# Editing a minibinder against endoribonuclease YbeY

The starting design is a helical minibinder of 67 residues that rests its first and third helices against the bacterial endoribonuclease YbeY. All structures and effects on binding described here come from computation, and none from experiment.

Target sequence: MKKIIIHSNSDYEVPKKKYCISIVKNILKHQKIKKYDINIIFTSDIYVSDLKKEFFSKDQWTDVIAFPMNVDNNTIEGEIYISMPTAKENAEKYNQKYEKEVARLIIHGSLHLLGYADDTSKQKKEMSNLEEILLNETKWEDLFE

Starting binder sequence: NFSEEILESIYERYLRRAESEEEKRELRELYEEALAKLRRERSERDSLRTIAIVKMQLARLAARANQ

The two are predicted to dock like this:
Amino acid sequence: MKKIIIHSNSDYEVPKKKYCISIVKNILKHQKIKKYDINIIFTSDIYVSDLKKEFFSKDQWTDVIAFPMNVDNNTIEGEIYISMPTAKENAEKYNQKYEKEVARLIIHGSLHLLGYADDTSKQKKEMSNLEEILLNETKWEDLFE
Amino acid sequence: NFSEEILESIYERYLRRAESEEEKRELRELYEEALAKLRRERSERDSLRTIAIVKMQLARLAARANQ
């Protein structure tokens, strides 16, 4: 199974499907994952963090939720929910290009599906370093073209 | 419809793994009930919540079928 499906229902401009797929495939290639079934969901809902708290019992502020379904170690399956209005607010708050922040969230959610965590300071730093590496391998400037 | 497409994608994943006709029937019943609920819902937030709940129900059903 090799399936990446992009779902969007947002008042905000969403990335072109081919670029979203390209970002995720690059990450899967780095991790040597050959079987996958991934849904990426772009939403106008600003309460994605409330869903994460309800279903994962975590009180974290986030603009992305990853819902993994781990069948085995060589197959990655699940959903990534990305709040576009929250992504836009965060990009403005941290003086980042909106395109770069959305690409970073796609990468962040994908790393969570792969089993990376960000609960400790060490884990957050490791994840941030991976995100920067993977961002530099993408044409995030073209994400909305 | 946005929410219905997501629900269908998740349902097909579980259906693909189902081994018995009883399990397939139970998965379909959960899917159809969820689909009917999505069609009544007016907000994206409620629909995303419904999808998360149904995903957990599908997972629990699949886990029981493998006992």

Binder helix 1 lies along the target's strands. Its Phe2 and Ile6 cover target His7 and Ile41, while its Arg13, Arg16 and Arg17 reach an acidic patch formed by target Asp37, Glu77 and Glu79. On helix 3, binder Glu44 and Leu48 meet target Thr43, and binder Lys55 pairs with target Glu79. Binder Arg49, Ala52, Ile53 and Met56 gather around Phe55, which projects from a target helix.

## Design 1: I53W

Consider I53W. Relative to the starting design, predicted affinity is lowered. Binder Ile53, on helix 3, rests against target Phe55, but with tryptophan there the binder cannot be placed reliably. The indole ring may be too bulky for the space. The edit is dropped.

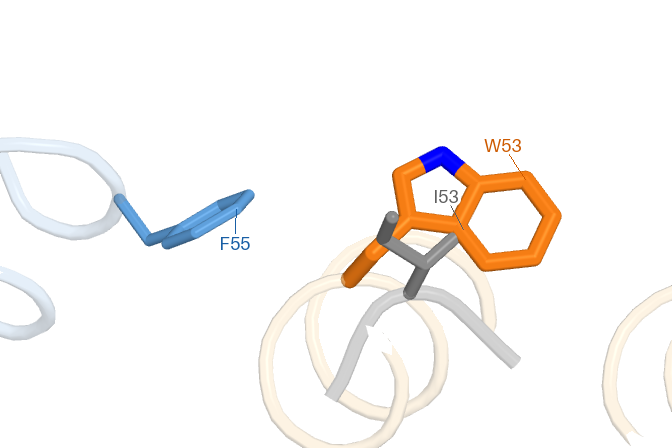
I53W beside target Phe55, with the old side chain in gray, the new one in orange and the target's residues in blue. Throughout, dashed lines are the polar contacts of just the one model drawn; the text goes by what most predictions agree on, which may be fewer bonds.

## Design 2: I53V

For I53V, predicted binding stays about level. Valine touches target Phe55 just as isoleucine does, so a slightly smaller branched side chain seems sufficient. Elsewhere, binder Arg13 gains packing against target Asp37, and binder Arg16 loses its salt bridge to target Glu77. The starting design remains the best design so far.

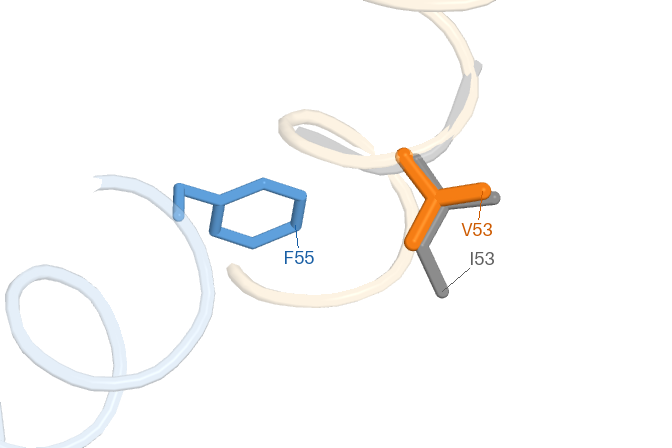
I53V next to target Phe55.

## Design 3: S9A, R16Q and R17I

Together, S9A, R16Q and R17I appear highly detrimental to predicted binding. These helix 1 edits remove the hydroxyl that hydrogen-bonds to target Asn39 and positive charges that pair with target Asp37 and Glu77. No dependable pose emerges. Lost polar pairing is a plausible cause, though the share of each edit is unknown. None is kept.

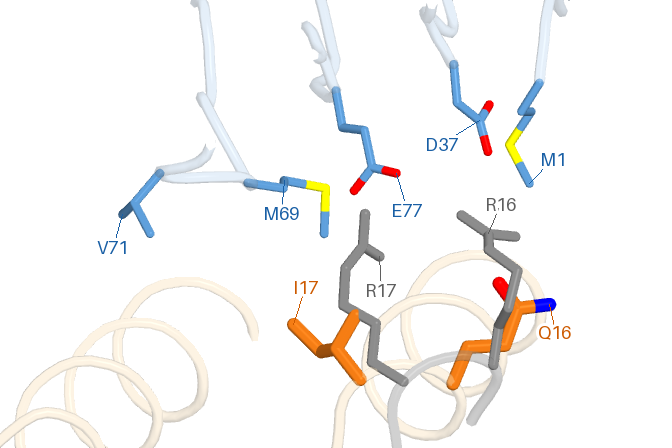
R17I and R16Q with target Met1, Asp37, Met69 and Glu77.

## Design 4: R16M, R17Y and L48R

Take R16M, R17Y and L48R. Predicted affinity falls far below that of the best design so far, and the set is discarded. Binder Arg16 and Arg17 give up their charges beside the acidic patch. Binder Leu48, which lies against target Thr43 and Tyr81, becomes a charged residue that would be costly to bury. Either change could matter, but the new arrangement is too uncertain to tell.

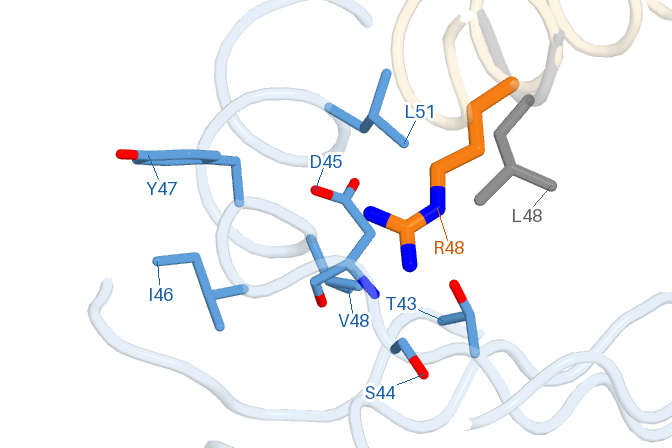
L48R, laid onto the earlier design's pose, near target Thr43, Tyr47 and Leu51.

## Design 5: I6V, R13N and K55L

With I6V, R13N and K55L, computed binding moves sharply downward. Binder Arg13 forms salt bridges with target Asp37 and Glu79, and binder Lys55 shares that glutamate. Neutral replacements cannot form these pairs, and valine offers less surface to target His7 and Ile41. These are only likely causes, since the model finds no convincing pose. The edits are set aside.

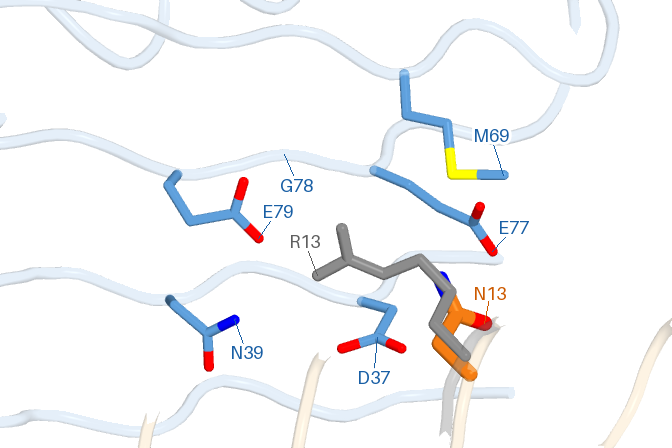
R13N, superimposed on the earlier design's pose, with target Asp37, Glu77 and Glu79.

## Design 6: S9T, I10E and Y14L

The combination of S9T, I10E and Y14L looks very harmful to predicted binding and is not kept. The original helix 1 residues contact target Asn39, Glu79 and Met69, respectively. The new contacts are unresolved, but a glutamate at binder position 10 would face target Glu79, so charge repulsion may contribute.

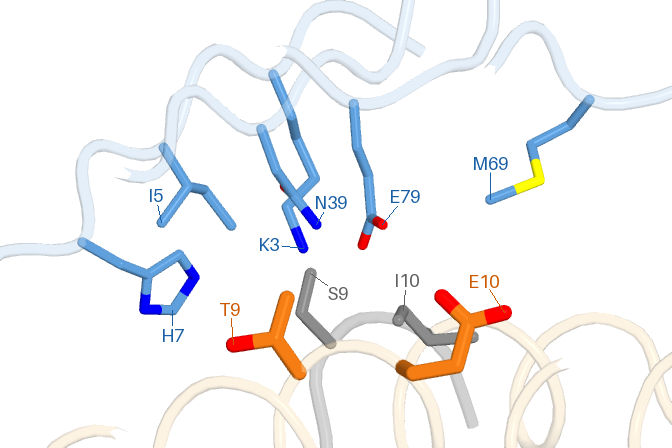
S9T and I10E near target Asn39, Met69 and Glu79.

## Design 7: S9E

Consider S9E alone. Predicted affinity is greatly lowered. The small hydroxyl side chain of binder Ser9 hydrogen-bonds to target Asn39, whereas the glutamate variant has no well-defined placement. A longer, negative side chain may fit poorly against the strands and so near the acidic patch. Serine stays.

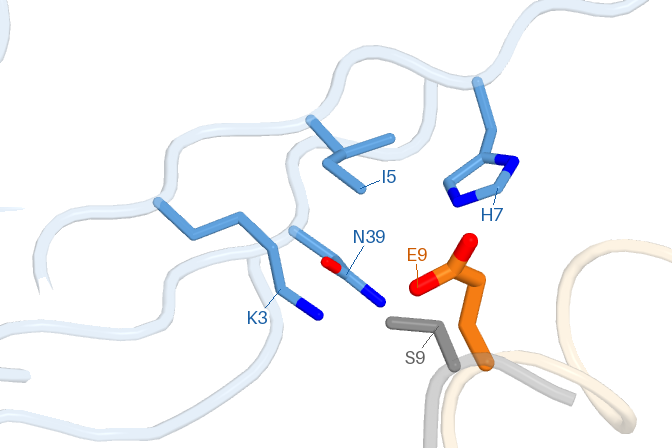
S9E with target Lys3, Ile5, His7 and Asn39.

## Design 8: R17I

For R17I by itself, the predicted direction of binding is downward. Isoleucine preserves this helix 1 position's packing against target Met69 but loses the salt bridge to target Glu77, which suggests that the polar contact matters. Binder Arg45 gains a backbone hydrogen bond with target Asp45, apparently without making up the difference. The edit is dropped.

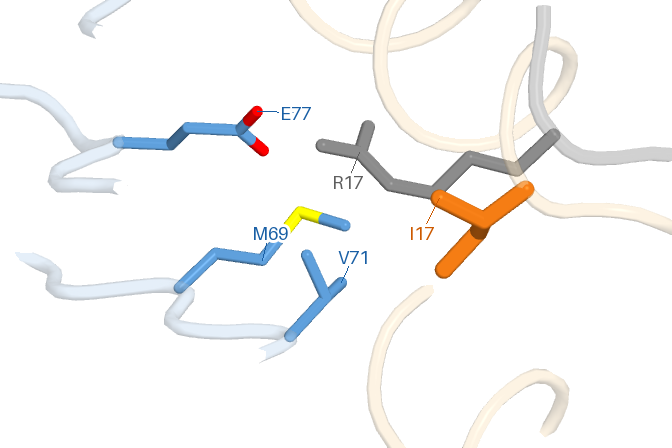
R17I beside target Met69, Val71 and Glu77.

## Design 9: R13E, E44Q and K55L

R13E, E44Q and K55L jointly appear very damaging to modelled binding, and none is retained. Reversing the charge at binder position 13 would point a carboxylate toward target Asp37 and Glu79, just as the support of binder Lys55 disappears. E44Q also alters the group that hydrogen-bonds to target Thr43. Without a trustworthy pose, repulsion remains an inference.

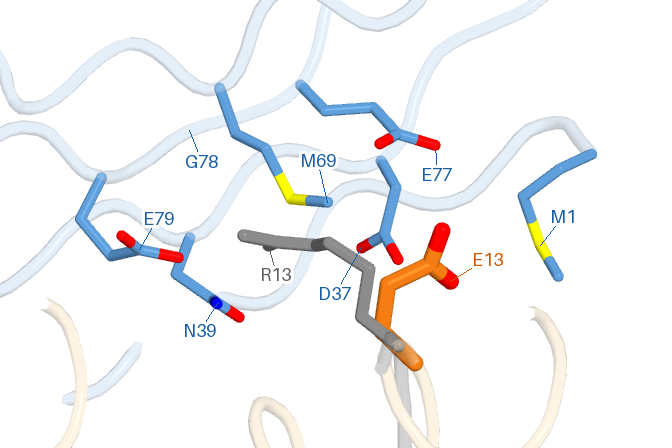
R13E, overlaid on the earlier design's pose, among target Asp37, Glu77 and Glu79.

## Design 10: R13K

Take R13K. Against the best design so far, predicted affinity is reduced. Besides forming salt bridges, binder Arg13 hydrogen-bonds to the backbone of target Asp37 and lies against target Met69 and Glu77. Lysine keeps the charge, yet its pose is uncertain. Its compact amino group probably cannot span these partners as arginine's broad guanidinium does. Arginine stays.

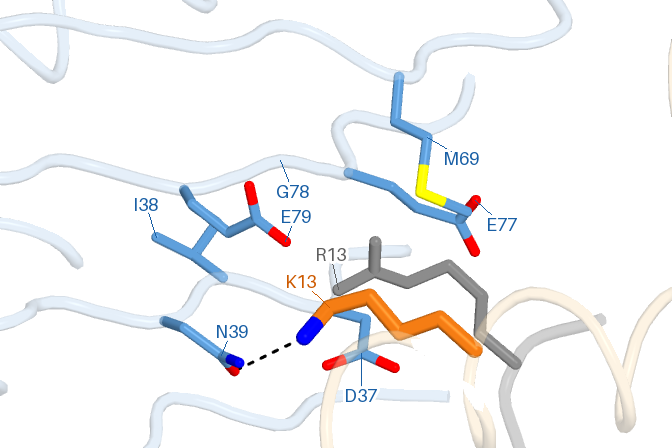
R13K with target Asp37, Met69, Glu77 and Glu79.

## Design 11: E44Y

With E44Y, predicted binding drops steeply. Binder Glu44, on helix 3, touches and hydrogen-bonds to target Thr43. Tyrosine leaves the binder without a clear docking position, perhaps because a large ring fits badly at this polar site. The starting design is still the best design so far.

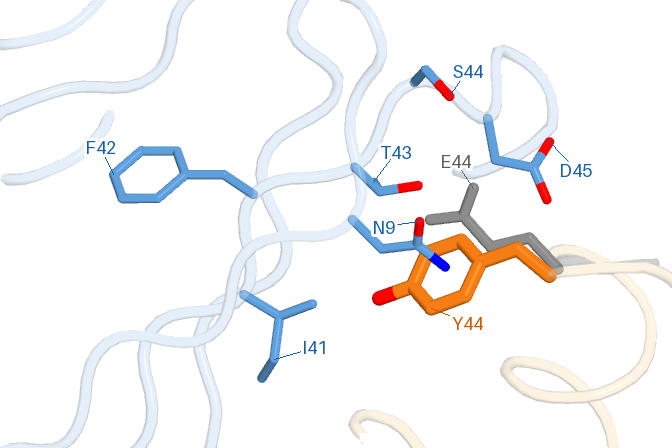
E44Y near target Asn9, Thr43, Ser44 and Asp45.

## Design 12: M56Q

M56Q appears strongly beneficial to predicted binding. At this helix 3 position, glutamine leans on target Phe55 as methionine does, and binder Arg13 gains packing against target Asp37. These small differences do not explain so large a gain. An amide might suit a partly exposed site, but that is conjecture. M56Q is carried forward.

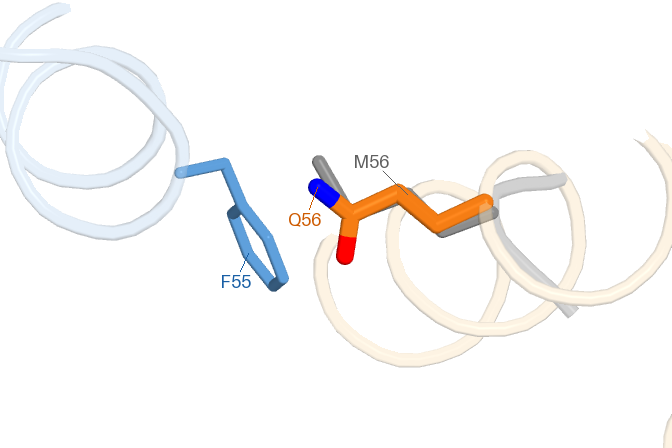
M56Q beside target Phe55.

## Design 13: R45P

Consider R45P. Relative to the M56Q design, predicted affinity is lowered. In that design, binder Arg45 lies against target Tyr47 and forms a salt bridge with target Asp50. Proline touches target Asp45 instead, while binder Lys55 picks up target Ile65. The lost reach and charge, or proline's constraint on the helix backbone, could be responsible. The edit is not kept.

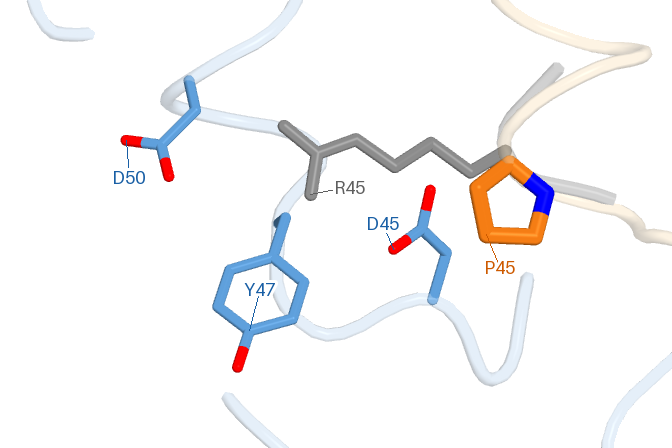
R45P with target Asp45, Tyr47 and Asp50.

## Design 14: A52F

For A52F, computed binding moves upward. Binder Ala52, on helix 3, reaches only target Phe55, whereas phenylalanine also meets target Ile65, Phe67 and Tyr81. The ring seems to fill a hydrophobic pocket that a methyl group leaves open. Binder Arg13 also gains a hydrogen bond to target Asn39 and packing with target Met69, and binder Glu44 settles against target Thr43. A52F joins M56Q in the best design so far.

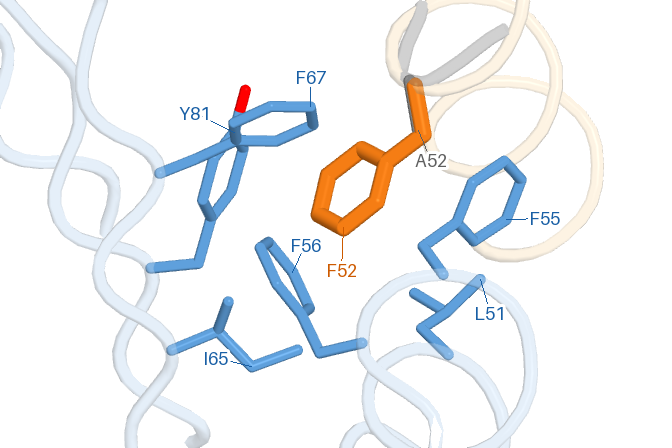
A52F among target Phe55, Ile65, Phe67 and Tyr81.

## Design 15: F52G

F52G looks severely detrimental to predicted binding. Glycine gives up the ring's contacts and only grazes target Leu51. Binder Arg13 loses its hydrogen bond to target Asn39, and binder Arg45 and Arg49 lose packing with target Asp45 and Leu51, respectively. An empty pocket is the likely cause, perhaps compounded by glycine's poor helix propensity. Phenylalanine stays.

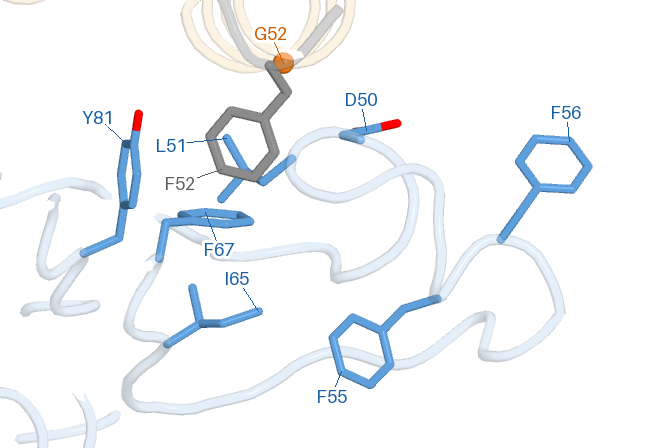
F52G with target Leu51, Phe55, Ile65, Phe67 and Tyr81.

## Design 16: R17M

Take R17M. Predicted affinity falls below that of the best design so far. Like isoleucine before it, methionine maintains contact with target Met69 but cannot pair with target Glu77. Both a branched and a flexible hydrophobic residue thus point to a need for a polar group here. The edit is dropped.

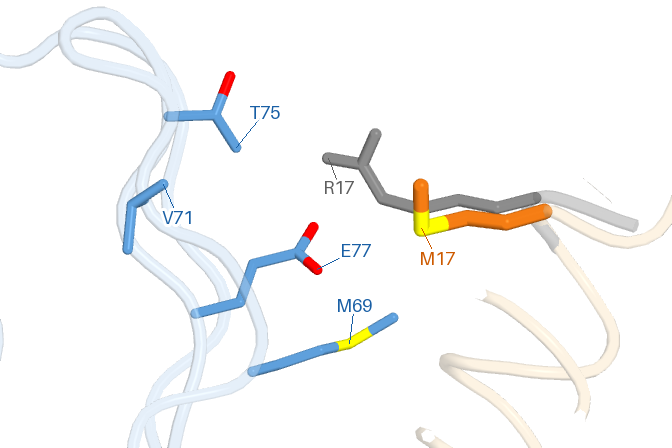
R17M near target Met69 and Glu77.

## Design 17: F2L, E44P and K55M

With F2L, E44P and K55M, modelled binding heads far downward. Binder Leu2 retains target His7, Ser8 and Asn9 but misses Ile41. Binder Pro44 forfeits hydrogen bonds to target Asn9, Thr43 and Ser44 and merely brushes Asp45. Binder Met55 lies against target Phe67, Glu79 and Tyr81, but lacks lysine's salt bridge to Glu79 and hydrogen bond to the Phe67 backbone.

Binder Ile6, Arg13 and Arg45 also shed contacts, although binder Phe52 gains target Leu51. The polar losses probably matter, but the edits cannot be judged separately. None is kept.

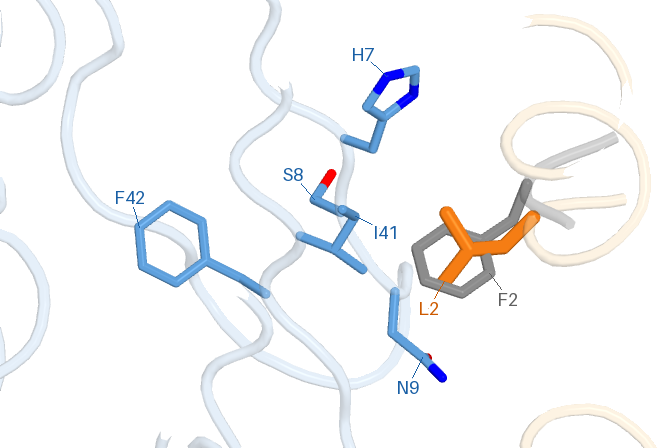
F2L with target His7, Ser8, Asn9 and Ile41.

## Design 18: E5N, R17H and N66R

Together, E5N, R17H and N66R appear beneficial to predicted binding. Binder His17 rests against target Met69 and Glu77 and replaces the Glu77 salt bridge with a hydrogen bond, a polar link that isoleucine and methionine cannot offer. Binder position 5, on helix 1, only skims target His7 before and after, and binder position 66, on helix 3, has no persistent target contact in either form.

E5N and N66R both shift the binder's charge in the positive direction, which might help near acidic target residues. The contacts do not settle which edit provides the gain, and all three are carried forward.

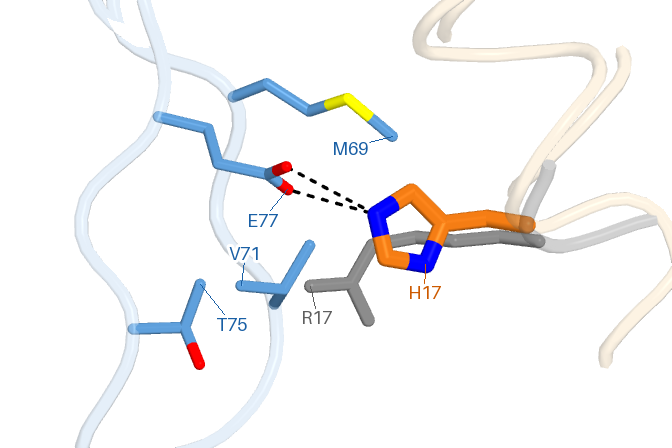
R17H beside target Met69, Val71, Thr75 and Glu77.

## Design 19: E44A, R49E and F52Y

Consider E44A, R49E and F52Y. Predicted affinity is greatly reduced. Binder Ala44 cannot make glutamate's hydrogen bonds to target Asn9, Thr43 and Ser44. Binder Glu49 puts a like charge beside target Glu54, where arginine forms a salt bridge. Binder Tyr52 keeps target Phe55, Phe56 and Phe67 but loses Leu51, Ile65 and Tyr81, possibly because its hydroxyl is hard to bury. Binder Arg45 and Gln56 also lose packing. Any of these changes may contribute, and the set is discarded.

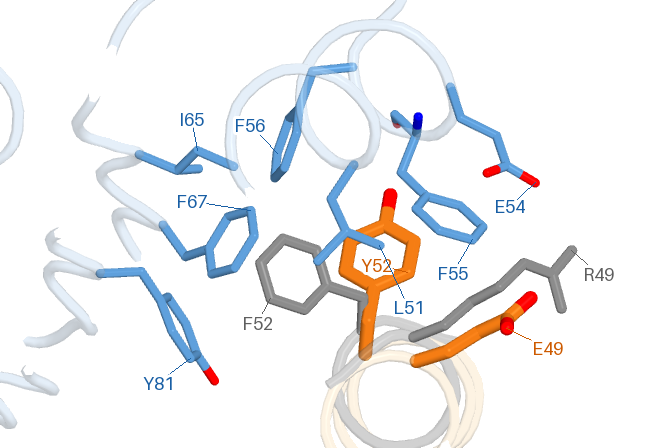
F52Y and R49E with target Leu51, Glu54, Phe55, Phe56 and Phe67.

## The resulting design

Design 18 is the best overall, carrying E5N, R17H, A52F, M56Q and N66R. Its predicted binding is far better than that of the starting design, and its interface is modelled with confidence.

Final binder sequence: NFSENILESIYERYLRHAESEEEKRELRELYEEALAKLRRERSERDSLRTIFIVKQQLARLAARARQ

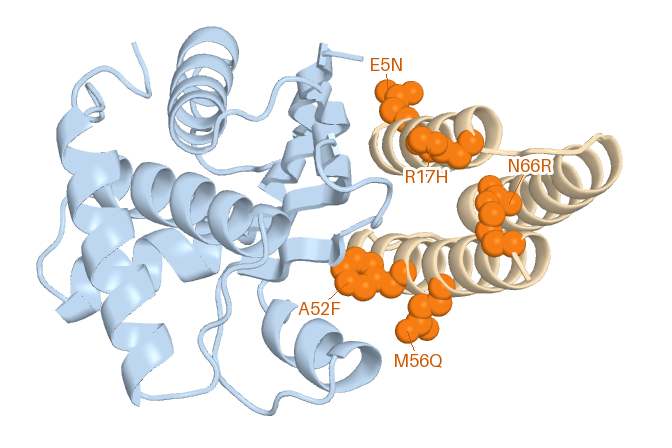
The whole final complex, with the target in pale blue, the binder in pale orange and the side chains that differ from the start as orange spheres.

## What YbeY wants from a binder

On helix 1, the predictions favor side chains that complement the target's acidic patch. Binder position 13 prefers arginine, even over lysine, to bridge target Asp37 and Glu79. Binder position 17 does best with a residue such as histidine or arginine that both touches target Met69 and makes a polar contact with target Glu77. Binder position 9 favors serine over glutamate. Binder Phe2 and Ile6 supply hydrophobic packing and binder Arg16 supplies salt bridges, although none of these is edited alone.

On helix 3, the predictions favor phenylalanine at binder position 52, in the pocket lined by target Leu51, Phe55, Phe56, Ile65, Phe67 and Tyr81. Beside it, they favor isoleucine or valine at binder position 53 and glutamine over methionine at 56. The best model also keeps binder Glu44 for hydrogen bonds, Arg45 and Leu48 for packing, and Arg49 and Lys55 for salt bridges, though the evidence for the last three comes only from combined edits.

The predictions argue against bulky rings at binder positions 44 and 53, proline at 45, glycine at 52, and purely hydrophobic side chains at 17. More tentatively, they discourage placing acidic side chains opposite target Asp37, Glu54 or Glu79.